Designing a minibinder against sulfiredoxin

The target is sulfiredoxin from Saccharomycetales: MSSIQTHNLQRITEIPLSQIRRPIMPVLDTQKIDAMVSTMNGIPMASKTCSLESAQSMDGKLPPIDVMVVRHNDENYYFAFGGCHRFQAYDRQAKDKDDSNYLVRCKLIPATERQLKMYVGGSIDNMFN

The starting minibinder is: SYARELREKKREFGMNRKEFKRSVKTLRELVEKAAREGDYPEEDLAYHRRKIRYFEELLKKVP

Predicted starting complex, target first:
């Protein structure tokens, strides 16, 4: 392998669920959400996109969600791009534990406001409140 | 012309060509990962793929 891309290995960061903005509306598969919640609770469960073997190997930890980090007015803002089913599983766990600051396993992707605008496909003026 | 269209898109997002090319590549990677994970509604996926394809075409046609 001639690539030097190994230095770009991603780190998993835990961010409170309440701090992650989700600008894209999901269309959801409830069986997939149920499977993720079961796996998080220690009972591995397969779904269309995750084999039982893969669920077992997770050891109750969902794969990290890609989260953009955008700096605006000297503060960091966190925006999810995808991970809709995992977020629903986290939402359910946060509700069940009465903890809106339940920690989400994230892979942080630095982004500018200009990149966020391209990715969201619309105005971002209201996204930094 | 493709050159004019690329200039207009760079201005719209406030990016130079290098930033634009890198951002399009990153967006493609994010969209395709989300599609593989089943995290995208089909309508949104089609919209993003068409947008990305257009940006990629501009970059290819304008050296």
């Amino acid at each position: 392998m001639s690539s030097i891309q190994t230095h770009n290995l991603q780190r998993i960061t835990e961010i409170p669920l309440s701090q992650i903005r989700r600008p894209i509306m999901p269309v959801l598969d409830t069986q997939k959400i149920d499977a993720m919640v079961s796996t998080m609770n220690g009972i591995p469960m397969a779904s269309k996109t995750c084999s039982l073997e893969s669920a077992q190997s997770m050891d109750g930890k969902l794969p990290p969600i890609d989260v953009m980090v955008v700096r605006h007015n000297d503060e960091n803002y966190y925006f999810a791009f995808g991970g809709c089913h995992r977020f629903q599983a986290y939402d359910r766990q946060a509700k069940d534990k009465d903890d809106s600051n339940y920690l989400v396993r994230c892979k942080l992707i630095p982004a500018t406001e200009r990149q966020l605008k391209m990715y969201v496909g619309g105005s971002i003026d209201n996204m930094f409140n | 012309s493709y050159a004019r269209e690329l200039r207009e898109k760079k201005r719209e997002f406030g990016m130079n060509r290098k930033e634009f090319k890198r951002s399009v590549k990153t967006l493609r990677e994010l969209v395709e990962k989300a599609a593989r994970e089943g995290d995208y509604p089909e309508e949104d996926l089609a919209y993003h793929r068409r947008k990305i394809r257009y940006f990629e075409e501009l970059l290819k046609k304008v050296p």

Every structure and binding outcome described here comes from computational prediction rather than measurement.

The first mutant carries F20->V in the binder's second helix, where F20 packs against target M118. It is predicted to bind more weakly than the starting design, which remains the parent sequence. Valine still touches M118, but the binder shifts, and its loop residues D39 and P41 lose contacts with the target. The larger phenylalanine probably helps seat the helix.

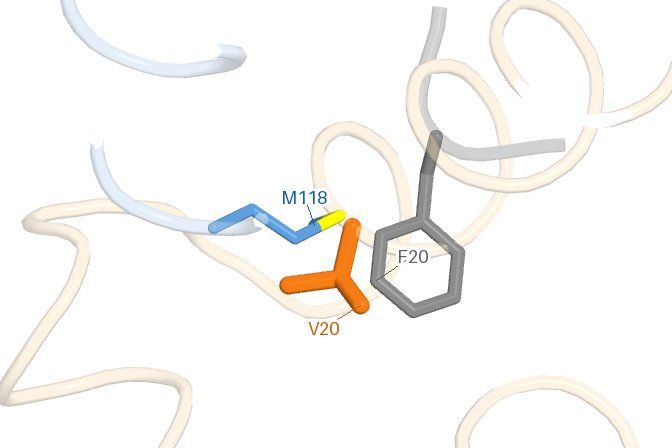
F20->V beside target M118, with the old side chain in gray, the new one in orange and target residues in blue. In every panel, a dashed line is a polar contact in that particular model; a bond that most other predictions lack is treated as absent in the text.

The mutation D44->L replaces a third-helix aspartate that only grazes target I24 and M25. This mutant is predicted to bind more tightly and becomes the parent sequence. Leucine makes only light contact with I24, so new packing explains little. A nonpolar side chain may simply suit this hydrophobic edge better than a charged one.

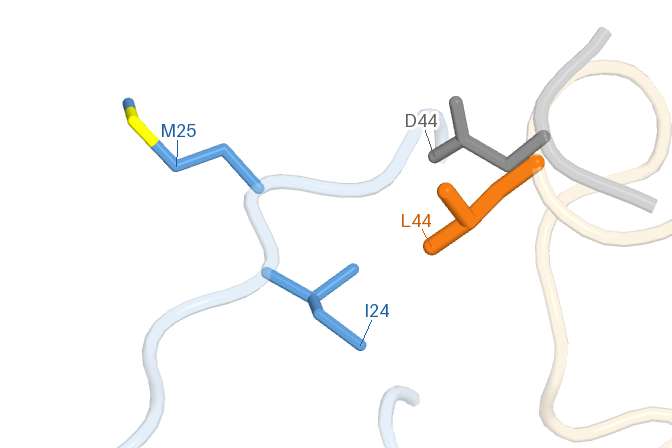
D44->L with target I24 and M25.

Binder A34, in the second helix, has no lasting contact with the target. With A34->E, predicted binding is about the same, and the parent sequence is kept. The glutamate packs against target F81 and G82 and forms a salt bridge with R86, but it also lies near the negatively charged D66. Attraction and repulsion may cancel.

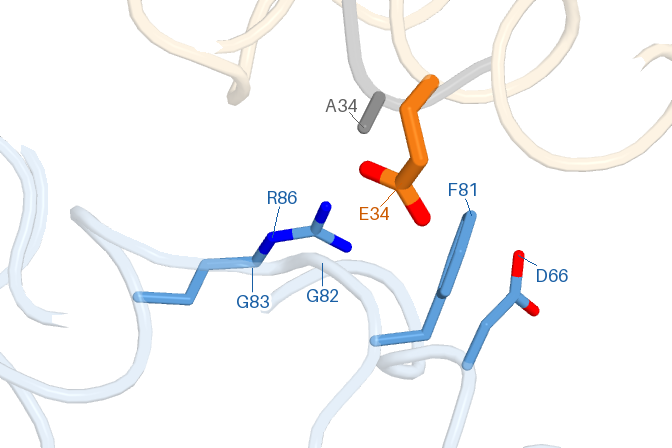
A34->E with target D66, F81, G82, G83 and R86.

A34->L puts a larger hydrophobic residue at the same position. Again the mutant is predicted to bind about as tightly as the parent sequence, and it is set aside. Leucine reaches target F81, while nearby contacts are exchanged: binder Y40 gains a hydrogen bond to target Y119, and binder L30 leaves target D66. Extra contact at position 34 apparently brings no net benefit.

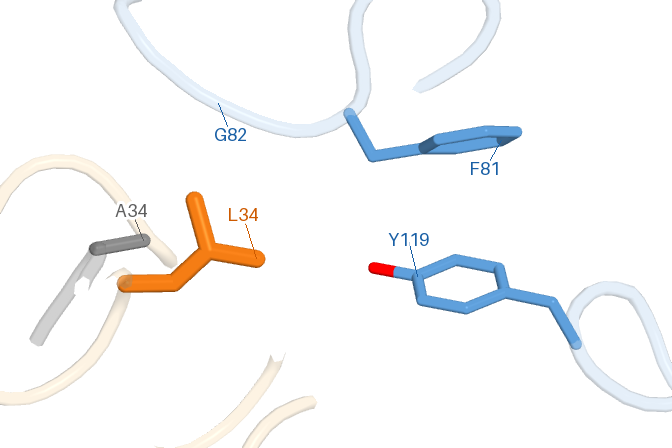
A34->L with target F81, G82 and Y119.

The next mutant combines S23->E, K33->F, D39->E and L44->D. In the parent sequence, S23 hydrogen-bonds to target Q115 and Y119, K33 forms a salt bridge with target D66, and L44 brushes target I24. D39, in the loop after the second helix, binds target G83 through R86 with hydrogen bonds and a salt bridge. The mutant is predicted to bind much more weakly and is discarded. The binder moves, E23 keeps the bond to Q115 but not to Y119, F33 rests on target L9, and D44 barely reaches target C84. E39 is left with a backbone hydrogen bond to R86. Losing the loop's polar network is a plausible cause, but the mutations cannot be judged separately.

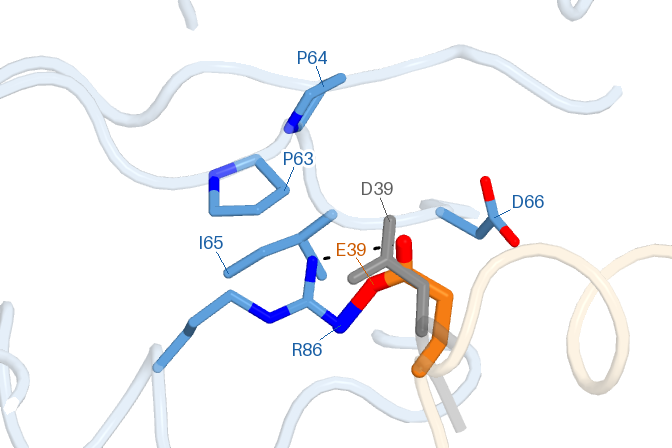
D39->E, with the old binder laid onto the new pose, near target P63, P64, I65, D66 and R86.

Another mutant carries L27->Y, E29->R, E32->D and Y40->M. In the second helix, L27 packs against target F81, M118 and Y119, while E29 and E32 make no steady contact. Loop residue Y40 lies against target F81 and G82. The combination is predicted to bind more tightly and becomes the parent sequence. Y27 keeps the leucine's partners, M40 touches F81, and R29 and D32 stay clear of the target. Binder D39 also engages target R86 more fully. The tyrosine ring may fill the hydrophobic patch better, although no one mutation can be credited.

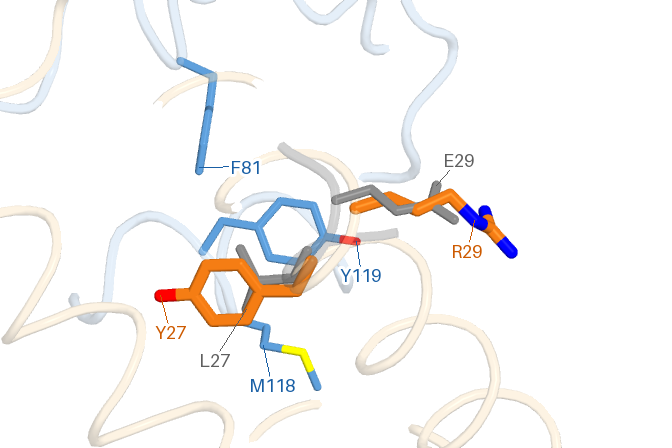
L27->Y and E29->R with target F81, M118 and Y119.

L30->A shortens a second-helix side chain that packs against target F81 and Y119. The mutant is predicted to bind much more weakly, so leucine stays. Alanine loses F81 and scarcely reaches Y119, probably leaving a gap beside these aromatic rings.

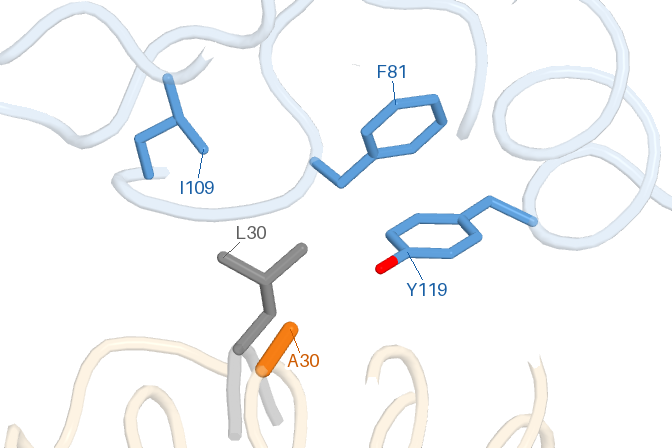
L30->A with target F81, I109 and Y119.

F20->M, L30->I, K33->H and L44->D are then made together. On the target, F20 contacts M118, L30 contacts F81 and Y119, K33 pairs with D66, and L44 now packs against I24 and P26. This mutant is predicted to bind more weakly and is dropped. M20 keeps M118, but I30 moves to I109, H33 offers D66 a hydrogen bond in place of a salt bridge, and D44 loses I24. Binder Y27 also leaves M118. Any of these changes could contribute, and the earlier single mutation at position 44 suggests that aspartate is part of the cost.

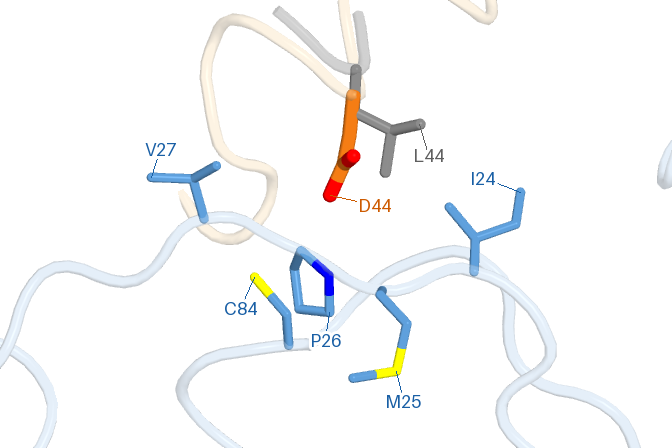
L44->D with target I24, M25, P26, V27 and C84.

T26->A alters a second-helix residue that only brushes target Y119. The mutant is predicted to bind more tightly, and it takes over as the parent sequence. Alanine lightly touches target Q115 and Y119, and binder L30 gains packing against target I109. Alanine favors helices more than threonine does, and its smaller size may let this helix settle against the target.

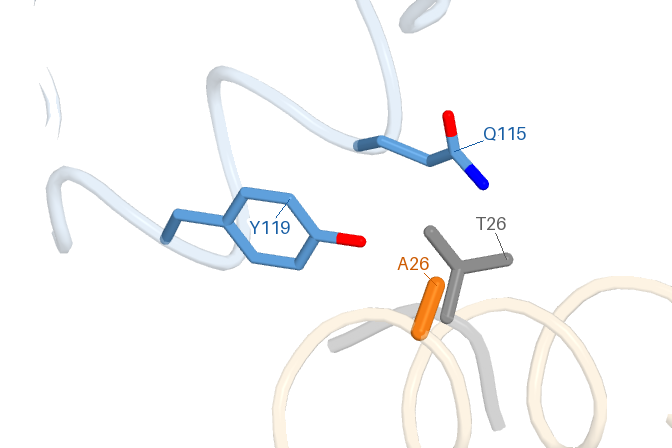
T26->A with target Q115 and Y119.

The mutation Y27->E puts a charge in place of the ring that packs against target F81, M118 and Y119. Much weaker binding is predicted, and tyrosine is retained. Glutamate keeps only Y119, and binder S23 loses its hydrogen bond to that residue. A carboxylate is costly to strip of water and probably suits this largely nonpolar patch poorly.

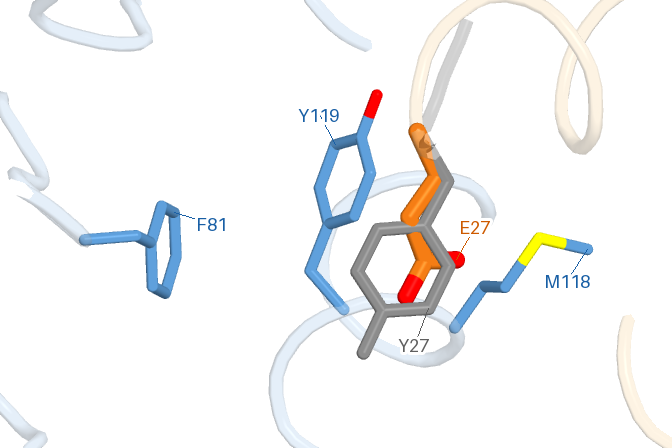
Y27->E with target F81, M118 and Y119.

Near the end of the second helix, binder E37 forms a salt bridge with target R86 while lying close to the like-charged target D66. The E37->L mutant is predicted to bind more weakly and is not kept. Leucine hardly touches R86, which suggests that the salt bridge is worth more than the repulsion costs.

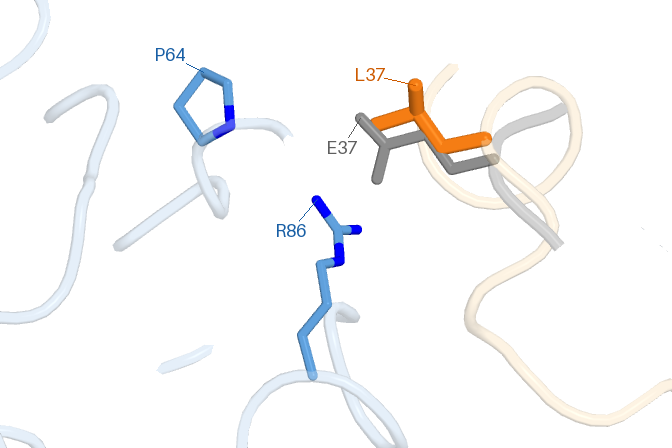
E37->L with target P64 and R86.

D39->M changes the loop aspartate that hydrogen-bonds to the backbone of target G83 through R86 and to the H85 side chain, and also pairs with the charge of R86. This mutant is predicted to bind much more weakly, so the parent sequence stands. Methionine retains only a backbone hydrogen bond to G83 and packing against R86. The site lies at the start of a target helix, where exposed backbone NH groups typically welcome a negative charge. Methionine has none, and the earlier mutant containing E39 hints that length matters too.

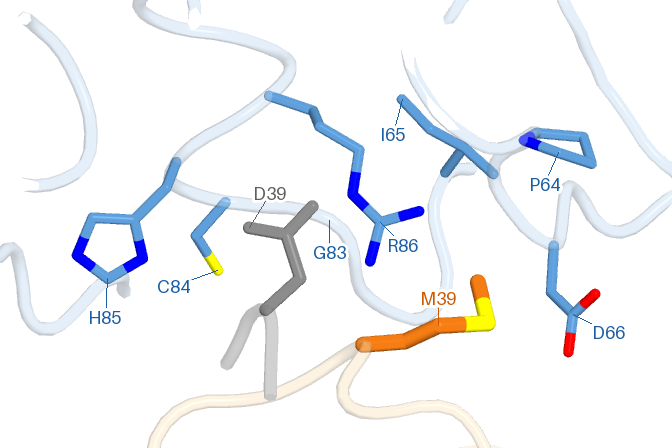
D39->M with target P64, I65, D66, G83, C84, H85 and R86.

A35->H enlarges a second-helix residue with no steady target contact. The mutant is predicted to bind more weakly and is set aside. Histidine does not engage the target either, although binder L30 loses target I109. The contacts offer no direct explanation, but histidine's lower helix propensity may play a part.

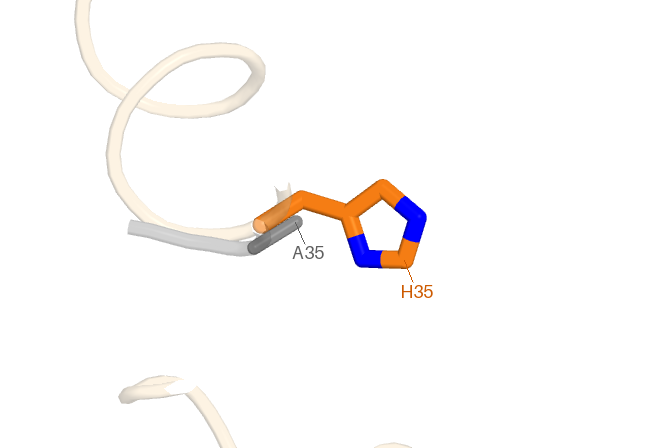
A35->H, with no target residue close enough to be drawn.

K18->A in the second helix is combined with E43->K, R49->Q and K60->R in the third. None of the original residues makes lasting contact with the target. Predicted binding is essentially unchanged, and the parent sequence is retained. The replacements also stay off the target, which probably explains why they are tolerated together.

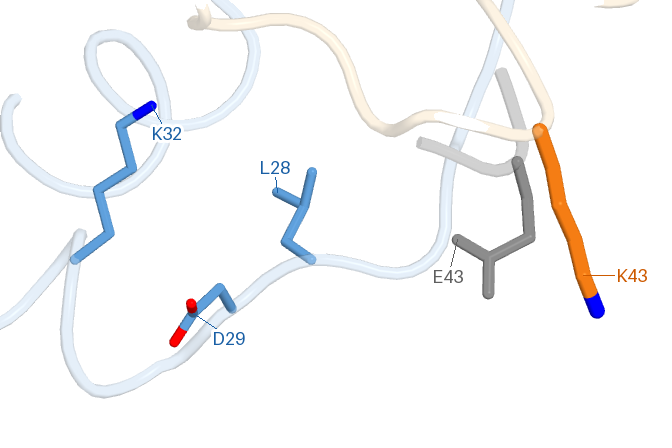
E43->K with target L28, D29 and K32.

L30->I, now made alone, swaps a leucine that packs against target F81, I109 and Y119 for its isomer. The mutant is predicted to bind more weakly, and leucine is kept. Isoleucine merely grazes target M68 and Y119, and binder Y27 and V31 both lose F81. Taken with the alanine mutant, this suggests that position 30 needs leucine's reach and shape as well as its hydrophobicity.

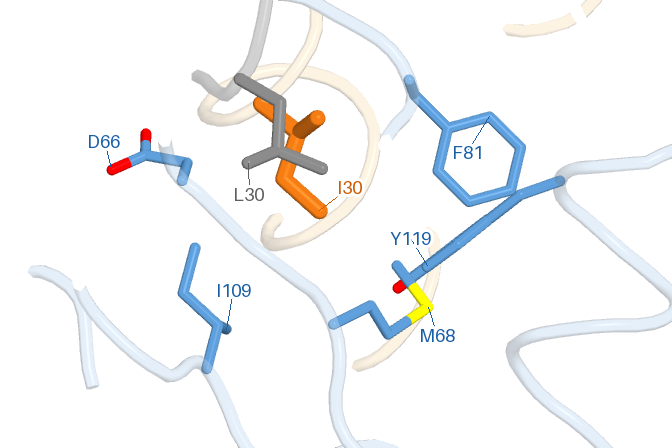
L30->I with target D66, M68, F81, I109 and Y119.

A further mutant combines L6->F, Y27->F, E43->K and H48->F. L6, in the first helix, and E43 have no steady target contact. Y27 packs against target F81, M118 and Y119, and H48, in the third helix, touches F81. The mutant is predicted to bind more weakly and is not adopted. F6 and K43 stay clear and F48 keeps F81, but F27 retains only Y119, and binder L30 and V31 lose packing. The central hydrophobic patch seems to loosen, although this cannot be pinned on the missing tyrosine hydroxyl.

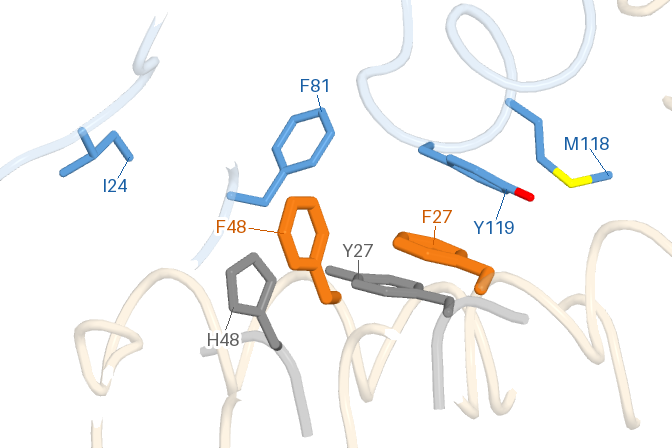
Y27->F and H48->F with target I24, F81, M118 and Y119.

The best design carries T26->A, L27->Y, E29->R, E32->D, Y40->M and D44->L. It has a confidently modelled interface and is predicted to bind much more tightly than the starting design.

Its sequence is: SYARELREKKREFGMNRKEFKRSVKAYRRLVDKAAREGDMPEELLAYHRRKIRYFEELLKKVP

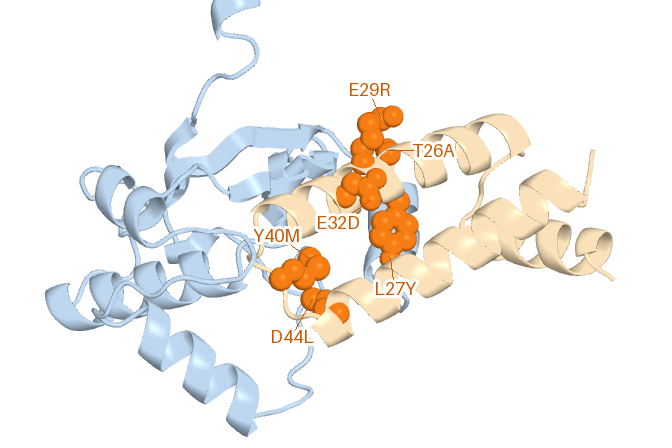
The final complex, with the target in pale blue, the binder in pale orange and the side chains that differ from the start as orange spheres.

For this target, the predictions favor large hydrophobic side chains over the patch formed by its F81, I109, M118 and Y119. Binder F20, Y27 and L30 fill this role, surrounded by F13, M15, V24, V31 and F55. They also favor a polar anchor, with binder D39 against target G83 through R86 and binder E37 paired with R86. Salt bridges from binder E19 to target R114 and from binder K33 to target D66 are present too, although neither is tested alone. At the margins, alanine is preferred at binder positions 26 and 35, and leucine at 44, beside target I24 and P26. The changes to avoid are a negative charge at 27 or 44, a smaller or beta-branched side chain at 20 or 30, and loss of the carboxylate at 37 or 39.